The target was a cupin domain-containing protein from the Bacteroidota/Chlorobiota group.

Target sequence (residues written without a prefix): MNTTISETKTPNLKVSKKGNTFKILEVTAETDALMPPHLSTNEAVVIVQEGDAVLEINGTTNHLTQNDVFVVPAATAHTLSIKSKFKAVVIMELDSQIEFVN

Starting antibody Fv (H: for heavy, L: for light, each chain numbered sequentially): VH: EVQLQQSGAELVKPGASVKLSCTSSGFDLTDTLSQWVKQRPEEGLEWIGRIDPETGLTKYDPKFQGKATITVDTSSNTAYLQLNSLTSEDTALYYCTRRLLLSFRKKEYWGQGTLVTVSA VL: DIQMTQSPASLSASVGETVTITCRASGNIGRKLSWFQQKQGKSPQLLVYSASFLADGVPSRFSGSGSGTQYSLKINSLQPEDFGTYYCQHYSSSTKTFGGGTKLEIK

The predicted pose of the binder on its target:
């Protein structure tokens, strides 16, 4: 019996734009990247610009593709699994924080 | 190591102005908010306002509109607080802070404080 | 304009005791609340943000809770280094407001 060990890529996040109330994060990722369980402390809006991803939240599977808009509730753990070369923007309040969870 | 170093104590006369500085090291000013907090012994902590160093956008508590002006020099990683028309009510310890906009560890840094004493 | 009412203003406790400090907001702040600790002669330090998330390096004996208008900071099994002044702060609007503070003293 052979055990295969694979490395999981993680999406790249950076602050792209800022206003006086909101910040816009740019999320980019390669196929098969995984954002492990995480949350934002306040609501976040995800707008997909390119590619496909699966967002799992509260036991529900959400397939996201170009031009889809998804609202992530505050303080709610979710994962993001990248299915093809991916780009999205995430809009949240300036004081919102992202935390990884167990 | 991230560090916020504030300028030294100030002794000033009523009616004057003072400009305090806060120099950061160990990170870029971008992707942070620079904030100022006032502390008088009997009043606790008061948020003055903040500036986004990248955009120059500011917000102030209404109590400090016209009293305080927050600016930043990104080339020197230095934030400034100017206080105008000083009175005895302005005698206080003034802290600078940095709030990181995208971080998975430390969320906020505080300077050591600058004492301003307004004395007739 | 949201006011913060923090209680108690002062509290005496012994090492090993559990204490709770509360903050009440005059309106719903949606868990946009931080707790800060200030030891005498030192700068304030962030303990809790977003009502219940511990800042990096904060011991697990600290916990924050609450929603809507009612929030609490609980300190289990007090240690000598926990004595000092505690402040809540809301950030649910474009301005931020601190509570009046709670001085925690050794009994």
């Amino acid at each position: 019996m052979n055990t295969t060990i694979s490395e999981t890529k993680t999406p790249n996040l950076k602050v792209s734009k800022k206003g006086n109330t909101f910040k816009i994060l740019e999320v980019t990722a390669e196929t098969d990247a995984l954002m492990p369980p995480h949350l934002s402390t306040n609501e976040a809006v995800v707008i997909v610009q390119e590619g496909d991803a699966v967002l799992e939240i509260n036991g529900t599977t959400n397939h996201l593709t170009q031009n889809d808009v998804f609202v992530v509730p505050a303080a709610t753990a979710h994962t993001l699994s990248i299915k093809s070369k991916f780009k999205a923007v995430v809009i949240m309040e300036l004081d919102s924080q992202i935390e990884f969870v167990n | 190591e991230v560090q916020l170093q504030q300028s030294g104590a100030e002794l000033v006369k009523p009616g004057a102005s003072v400009k305090l500085s806060c120099t950061s090291s160990g990170f870029d000013l971008t992707d942070t908010l620079s904030q100022w907090v006032k502390q008088r012994p009997e009043e606790g902590l008061e948020w003055i306002g903040r500036i986004d160093p990248e955009t120059g956008l500011t917000k102030y508590d209404p109590k400090f509109q016209g009293k305080a002006t927050i600016t930043v020099d990104t080339s020197s990683n230095t934030a400034y607080l100017q206080l105008n028309s000083l009175t005895s009510e302005d005698t206080a310890l003034y802290y600078c802070t940095r709030r990181l906009l995208l971080s998975f560890r430390k969320k906020e840094y505080w300077g050591q404080g600058t004492l301003v004493t307004v004395s007739a | 304009d949201i006011q913060m009412t923090q209680s108690p203003a002062s509290l005496s406790a012994s090492v090993g005791e559990t204490v709770t400090i509360t903050c009440r907001a005059s309106g719903n702040i949606g868990r946009k609340l931080s707790w800060f600790q200030q030891k005498q002669g030192k700068s304030p330090q962030l303990l809790v943000y977003s009502a219940s998330f511990l800042a990096d390096g904060v011991p697990s004996r600290f916990s924050g809770s609450g929603s809507g208008t009612q929030y609490s900071l609980k300190i289990n099994s007090l240690q000598p280094e926990d004595f000092g002044t505690y402040y809540c702060q809301h950030y649910s609007s474009s301005t931020k407001t601190f509570g009046g503070g709670t001085k925690l003293e050794i009994k």

All structures and binding effects described here were predicted by computer, and none was measured.

## Trial 1: H:R50L and L:Y49S

H:R50, in CDR-H2, hydrogen-bonded to the target's N20, including its backbone. L:Y49, a framework residue, lay against T41, Q97 and E99 and hydrogen-bonded to E99. With leucine and serine in their places, the design scored far below the starting parent sequence and was dropped.

The variant could not be placed on the target with confidence. Leucine has no side-chain hydrogen-bond donors, and serine lacks tyrosine's reach and broad ring, so two separate anchors may have been lost at once.

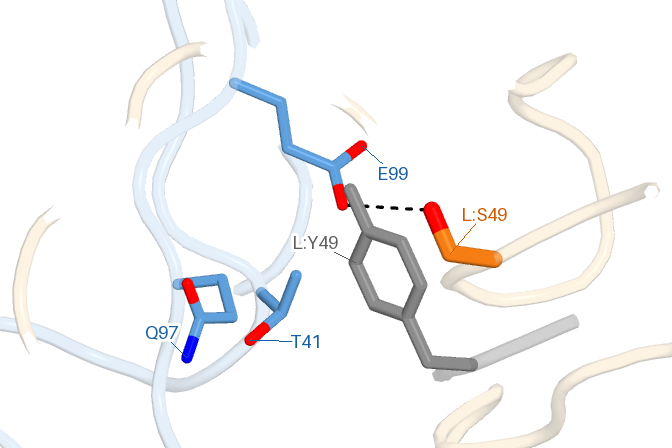
L:Y49S beside target T41, Q97 and E99, with the old side chain in gray, the new one in orange and target residues in blue. In every panel, a dashed line is a polar contact in that particular model; the text follows the consensus of the predictions, so the two can differ.

## Trial 2: L:Y91N

The ring of L:Y91 in CDR-L3 rested on D95, in a target loop. The asparagine variant underperformed the parent sequence in silico and was not kept.

L:N91 made no lasting contact with the target. H:E54 moved against K18 and H:L102 against L25, while H:K107 lost its salt bridge to E99. The shorter side chain probably left D95 less well covered, although the shifts elsewhere may also have mattered.

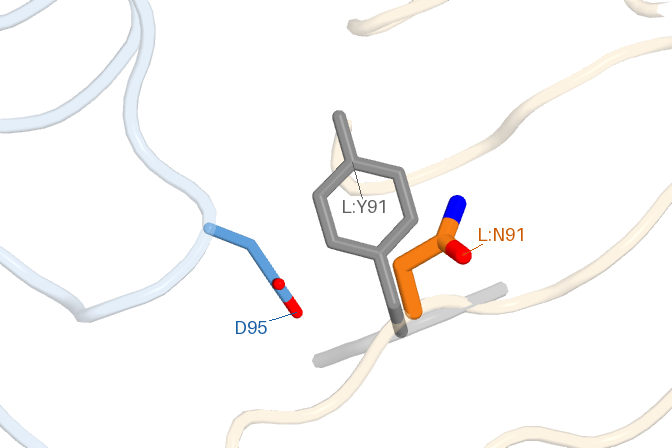
L:Y91N with target D95.

## Trial 3: H:R105P

H:R105 sat in CDR-H3 with no stable contact to the target. Proline here scored above the parent sequence, and the variant became the new parent.

The proline made no steady contact either, but its neighbors did. The backbone of H:S103 now hydrogen-bonded to Q97 and H:K106 leaned on the same residue, while the salt bridge from H:K107 to E99 disappeared. Proline restricts backbone rotation, so it may have held the loop in a shape that fitted Q97.

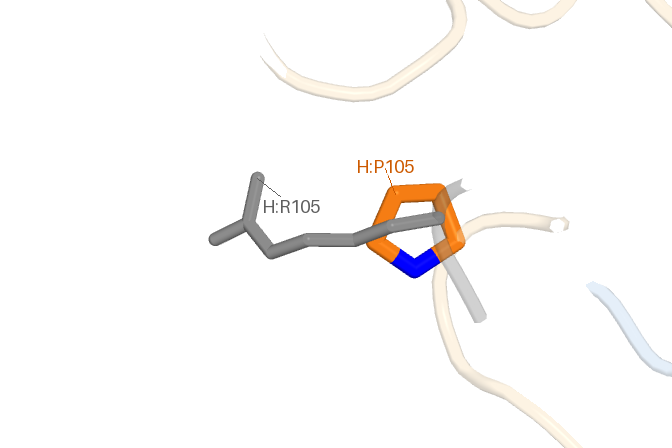
H:R105P, with no target residue near enough to be drawn.

## Trial 4: H:T30M

H:T30 in CDR-H1 used its backbone to hydrogen-bond to K18 on a target strand. Changing it to methionine gave a design that scored below the parent sequence, so threonine stayed.

The backbone bond survived and the longer side chain added no contact, while H:L101 came away from L94. A small, branched threonine may support the local loop shape better, but the contacts offered no clear explanation.

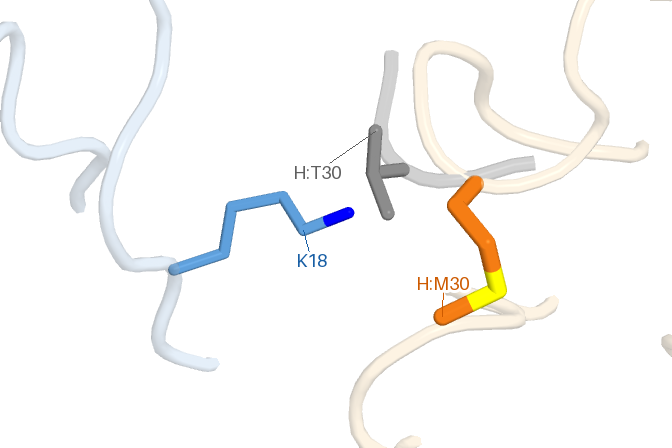
H:T30M with target K18.

## Trial 5: H:L57G and H:R99I

H:L57 in CDR-H2 covered the target loop residues G19 and N20, and H:R99 in CDR-H3 formed a salt bridge with D95. The double mutant scored about level with the parent sequence, which was retained.

H:G57 only grazed N20, and H:I99 hardly reached D95. L:Y91 settled against D95, but H:R50 lost a hydrogen bond to N20, L:K32 left N42, and L:S50 lost its hydrogen bond to E99. Tolerance of so many losses suggested that neither original side chain was essential. The salt bridge may have been dispensable because L:K96 also paired with D95.

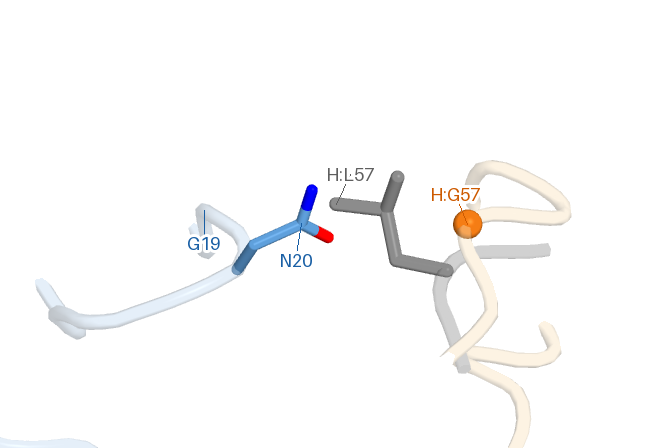
H:L57G with target G19 and N20.

## Trial 6: L:S50Y and L:F53K

Both CDR-L2 residues touched E99 on a target strand, and L:S50 also hydrogen-bonded to it. In silico, the pair of mutations made no real difference relative to the parent sequence, and neither was carried forward.

L:Y50 spread across L39, T41 and E99, while L:K53 stayed against E99 and hydrogen-bonded to the backbone of F100. However, H:S103 and H:K106 let go of Q97, and L:K32 left N42. Gains by the light chain were plausibly offset by the looser fit of CDR-H3.

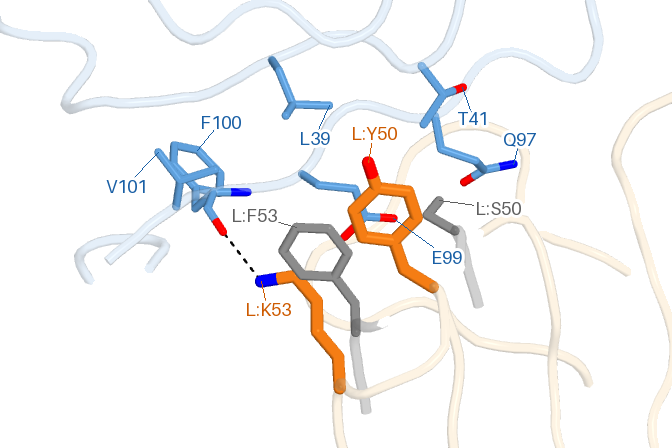
L:S50Y and L:F53K with nearby target residues, including L39, T41, E99 and F100.

## Trial 7: H:L33K and H:L101Y

H:L33 in CDR-H1 and H:L101 in CDR-H3 both contacted the target's L94. H:L101 also lay along K18 and made a backbone hydrogen bond to K23. This variant underperformed the parent sequence by a wide margin in silico and was discarded.

No reliable binding pose emerged. Lysine would bring a charge into a hydrophobic cluster, and tyrosine might be too bulky for the space between K18 and L94. Either could account for the result, and neither was tested alone.

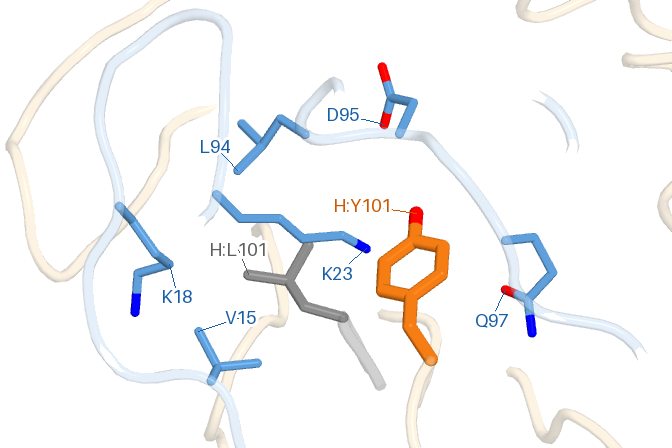
H:L101Y laid onto the parent's pose, with target residues including V15, K18, K23 and L94.

## Trial 8: H:R50K and H:F104N

H:R50 held N20 through hydrogen bonds, while H:F104 in CDR-H3 nestled against the hydrophobic strand residues I98 and F100. The mutant scored below the parent sequence and was set aside.

H:K50 kept only the bond to the N20 backbone. H:N104 hydrogen-bonded to E99 and to the backbone of I98, but the aromatic packing was gone. L:Y91 gained contact with D95 as L:S50 withdrew from E99. The new polar bonds probably failed to repay the lost hydrophobic burial, though lysine's more limited hydrogen bonding could share the blame.

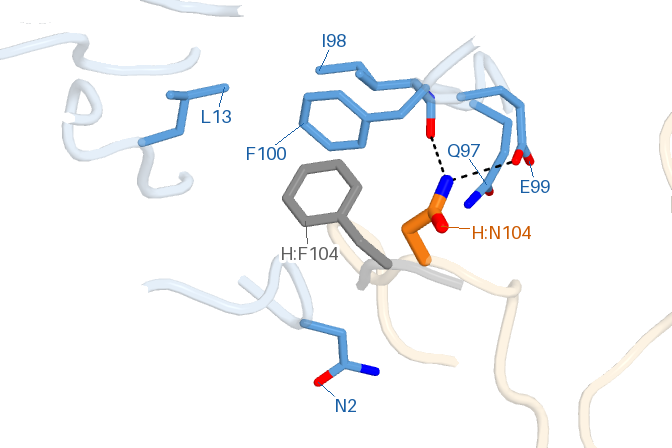
H:F104N with surrounding target residues, including I98, E99 and F100.

## Trial 9: L:F53Y and L:Y91D

L:F53 lay against E99, and in this parent L:Y91 only brushed D95. Together the mutations scored on a par with the parent sequence, so it stayed in place.

L:Y53 contacted E99 as phenylalanine had, and L:D91 had no steady partner on the target. H:R99 drew against D95 and bonded to its backbone, and H:D31 formed a salt bridge with K18. H:T30 lost its bond to K18, and L:K32 left N42. Removing the L:Y91 ring may have cost less than in trial 2 because its contact was already marginal and H:R99 could compensate.

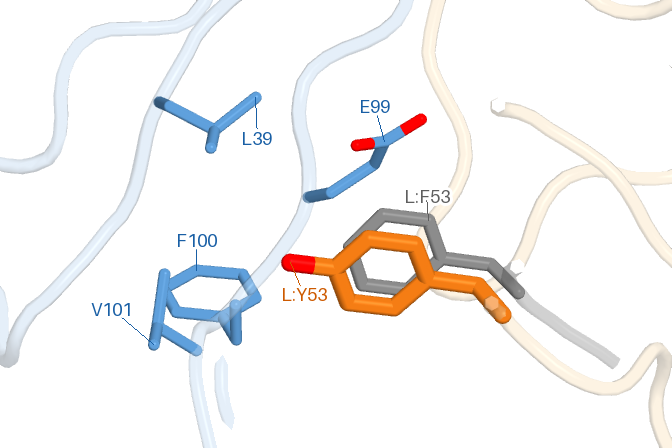
L:F53Y with target L39, E99, F100 and V101.

## Trial 10: H:T30W and H:K106E

H:T30 made its backbone hydrogen bond to K18, and H:K106 in CDR-H3 rested against Q97. The parent sequence outperformed this variant in silico and was kept.

H:W30 preserved the backbone bond but, like methionine earlier, added no contact. H:E106 stayed against Q97, and both it and L:S50 hydrogen-bonded to that residue, while the backbone bond from H:S103 was lost. Bulk at H:30 may again have been unhelpful, or glutamate may have been a poor match for a target segment already carrying D95 and E99.

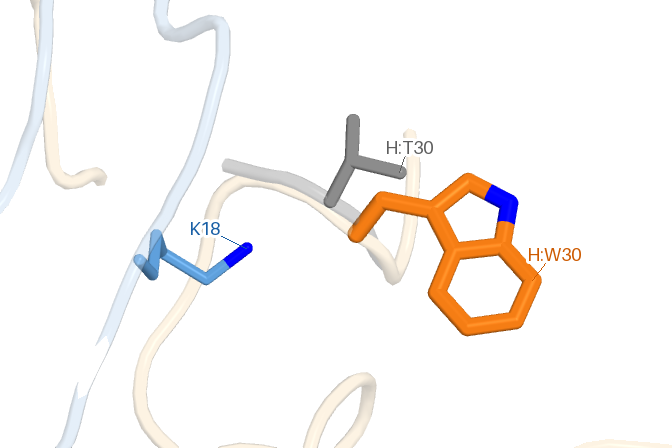
H:T30W with target K18.

## Trial 11: L:K32R and L:K96R

L:K32 in CDR-L1 touched N42, and L:K96 in CDR-L3 formed a salt bridge with D95. With arginine at both positions, the design outperformed the parent sequence in silico and replaced it.

L:R32 formed a salt bridge with E93, a pairing the lysine had made in the starting design, and L:R96 kept the bridge to D95. L:S50 shifted from E99 to T41, and L:Y91 closed in on D95. Arginine's long reach and flat guanidinium group suit carboxylates, which may explain the gain, although the two contributions could not be separated.

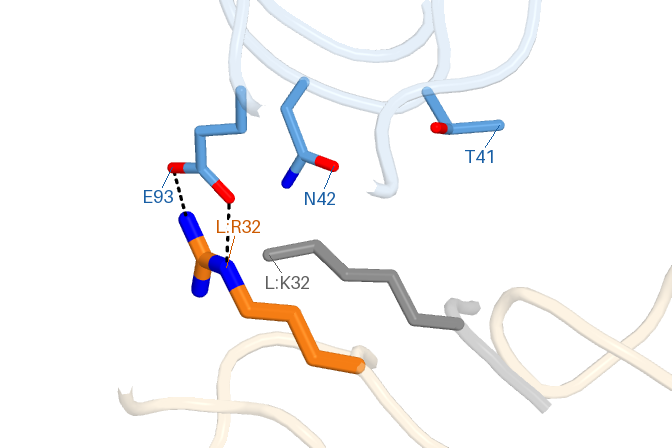
L:K32R with target T41, N42 and E93.

## Trial 12: H:E54I and H:P105H

H:E54 in CDR-H2 formed a salt bridge with K18, while H:P105 made only glancing contact with Q97. The resulting design scored far below the parent sequence, and both mutations were dropped.

Neither new residue engaged the target steadily. H:L33 gained contact with L94, but H:D31 left V15 and H:S103 lost its backbone bond to Q97. Isoleucine removed a charge partner of K18, and histidine probably released the loop shape set by proline. Both may have contributed.

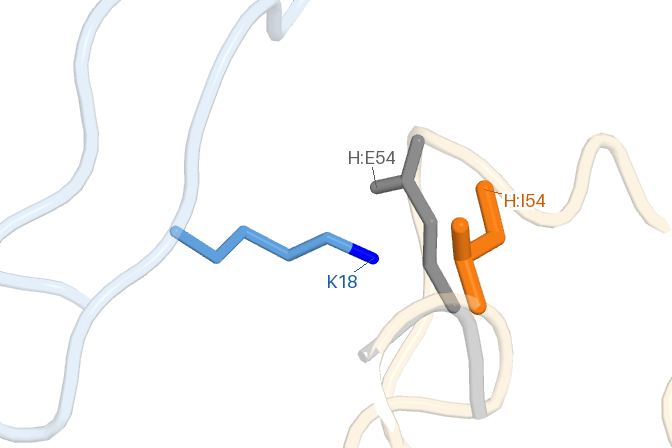
H:E54I with target K18.

## Trial 13: L:Y49K

L:Y49 lay across Q97 and E99 and hydrogen-bonded to E99. Lysine in its place underperformed the parent sequence heavily in silico, and tyrosine was retained.

The binder moved to a different pose. L:K49 hydrogen-bonded to Q97 and touched E99 without forming a salt bridge. H:R50 paired with D95, H:E54 pressed against K18 and L:R32 bonded to the T41 backbone, but H:D31, H:L101 and H:S103 lost their holds on V15, L94 and Q97, respectively. The rigid tyrosine ring probably helped set the binder's orientation, which would also fit the result with serine in trial 1.

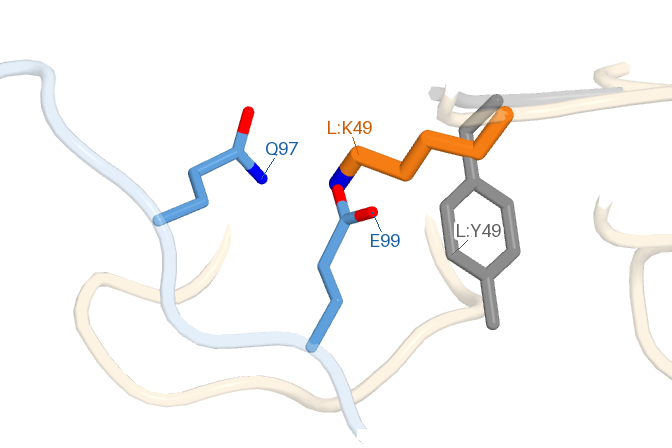
L:Y49K with target Q97 and E99, showing the old binder laid onto the new pose.

## Trial 14: H:D31N and H:R99W

H:D31 in CDR-H1 contacted V15, and H:R99 formed its salt bridge with D95. This combination scored above the parent sequence and was carried forward.

H:N31 only skimmed V15 and K18, whereas H:W99 lay against both L94 and D95. H:L33 met L94, and H:L101 extended its packing to V15 and K23 as H:L102 left V15. The large indole may have filled out the hydrophobic cluster around L94 while L:R96 still balanced the charge of D95. That would fit the lack of gain in trial 5, where the smaller isoleucine scarcely reached the target, but a contribution from H:D31N could not be excluded.

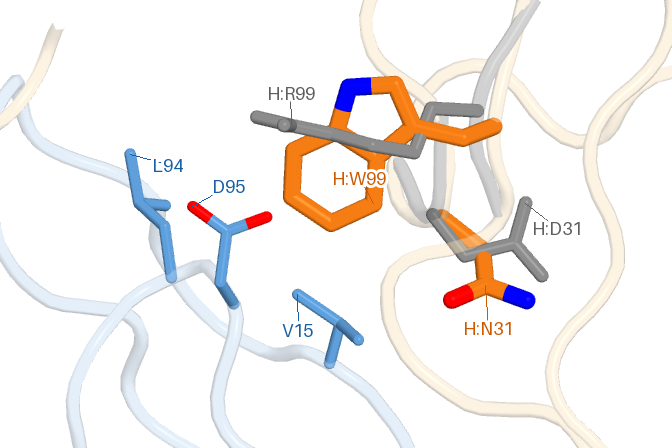
H:R99W and H:D31N with target V15, L94 and D95.

## Trial 15: H:S103A

H:S103 in CDR-H3 hydrogen-bonded through its backbone to Q97. The alanine variant scored below the parent sequence and was not adopted.

H:A103 lost that bond and was left just brushing Q97. Alanine has the same backbone groups, so the effect was probably indirect, with the serine hydroxyl perhaps helping to hold the loop in position.

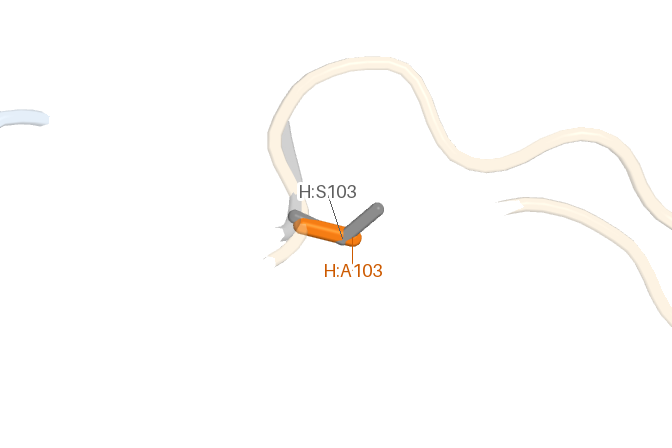
H:S103A, with no target residue close enough to be shown.

## Final design and target preferences

The best design came from trial 14 and carried H:D31N, H:R99W, H:R105P, L:K32R and L:K96R. It scored far above the starting sequence, and its interface was predicted with confidence.

Final sequence: VH: EVQLQQSGAELVKPGASVKLSCTSSGFDLTNTLSQWVKQRPEEGLEWIGRIDPETGLTKYDPKFQGKATITVDTSSNTAYLQLNSLTSEDTALYYCTRWLLLSFPKKEYWGQGTLVTVSA VL: DIQMTQSPASLSASVGETVTITCRASGNIGRRLSWFQQKQGKSPQLLVYSASFLADGVPSRFSGSGSGTQYSLKINSLQPEDFGTYYCQHYSSSTRTFGGGTKLEIK

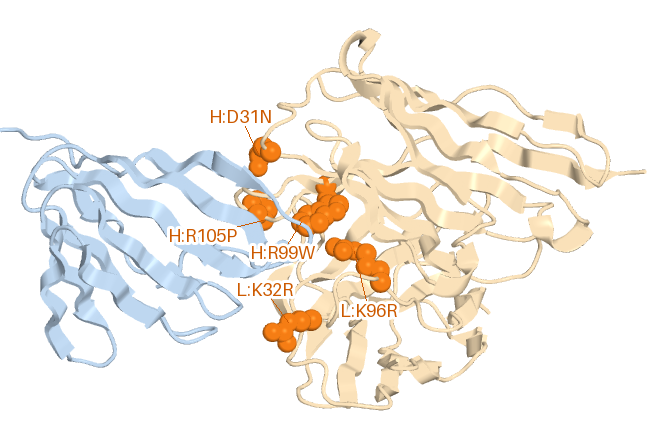
The whole final complex, with the target in pale blue, the binder in pale orange and the side chains that differ from the start as orange spheres.

The predictions favored hydrophobic side chains around the target's L94, supplied by H:L33, H:W99 and H:L101, and an aromatic H:F104 against I98 and F100. The best design surrounded these with complementary polar groups: acidic H:D52 and H:E54 at K18, hydrogen bonds from H:R50 to N20, and the arginines L:R32 and L:R96 at E93 and D95. Many of these preferences were inferred from paired mutations, so individual contributions remained uncertain.

Single mutations gave the clearest guidance. They favored tyrosine at L:49 across Q97 and E99, threonine over methionine at H:30, and H:S103 and H:P105, which appeared to position CDR-H3 against Q97. H:57, L:50 and L:53 seemed more tolerant, and the value of L:Y91 appeared to depend on its surroundings.

The predictions argued against replacing the L:Y49 ring with lysine or serine and against enlarging H:30. With less certainty, they also disfavored putting a charge beside L94, removing an acidic partner of K18, and trading aromatic packing at I98 and F100 for hydrogen bonds.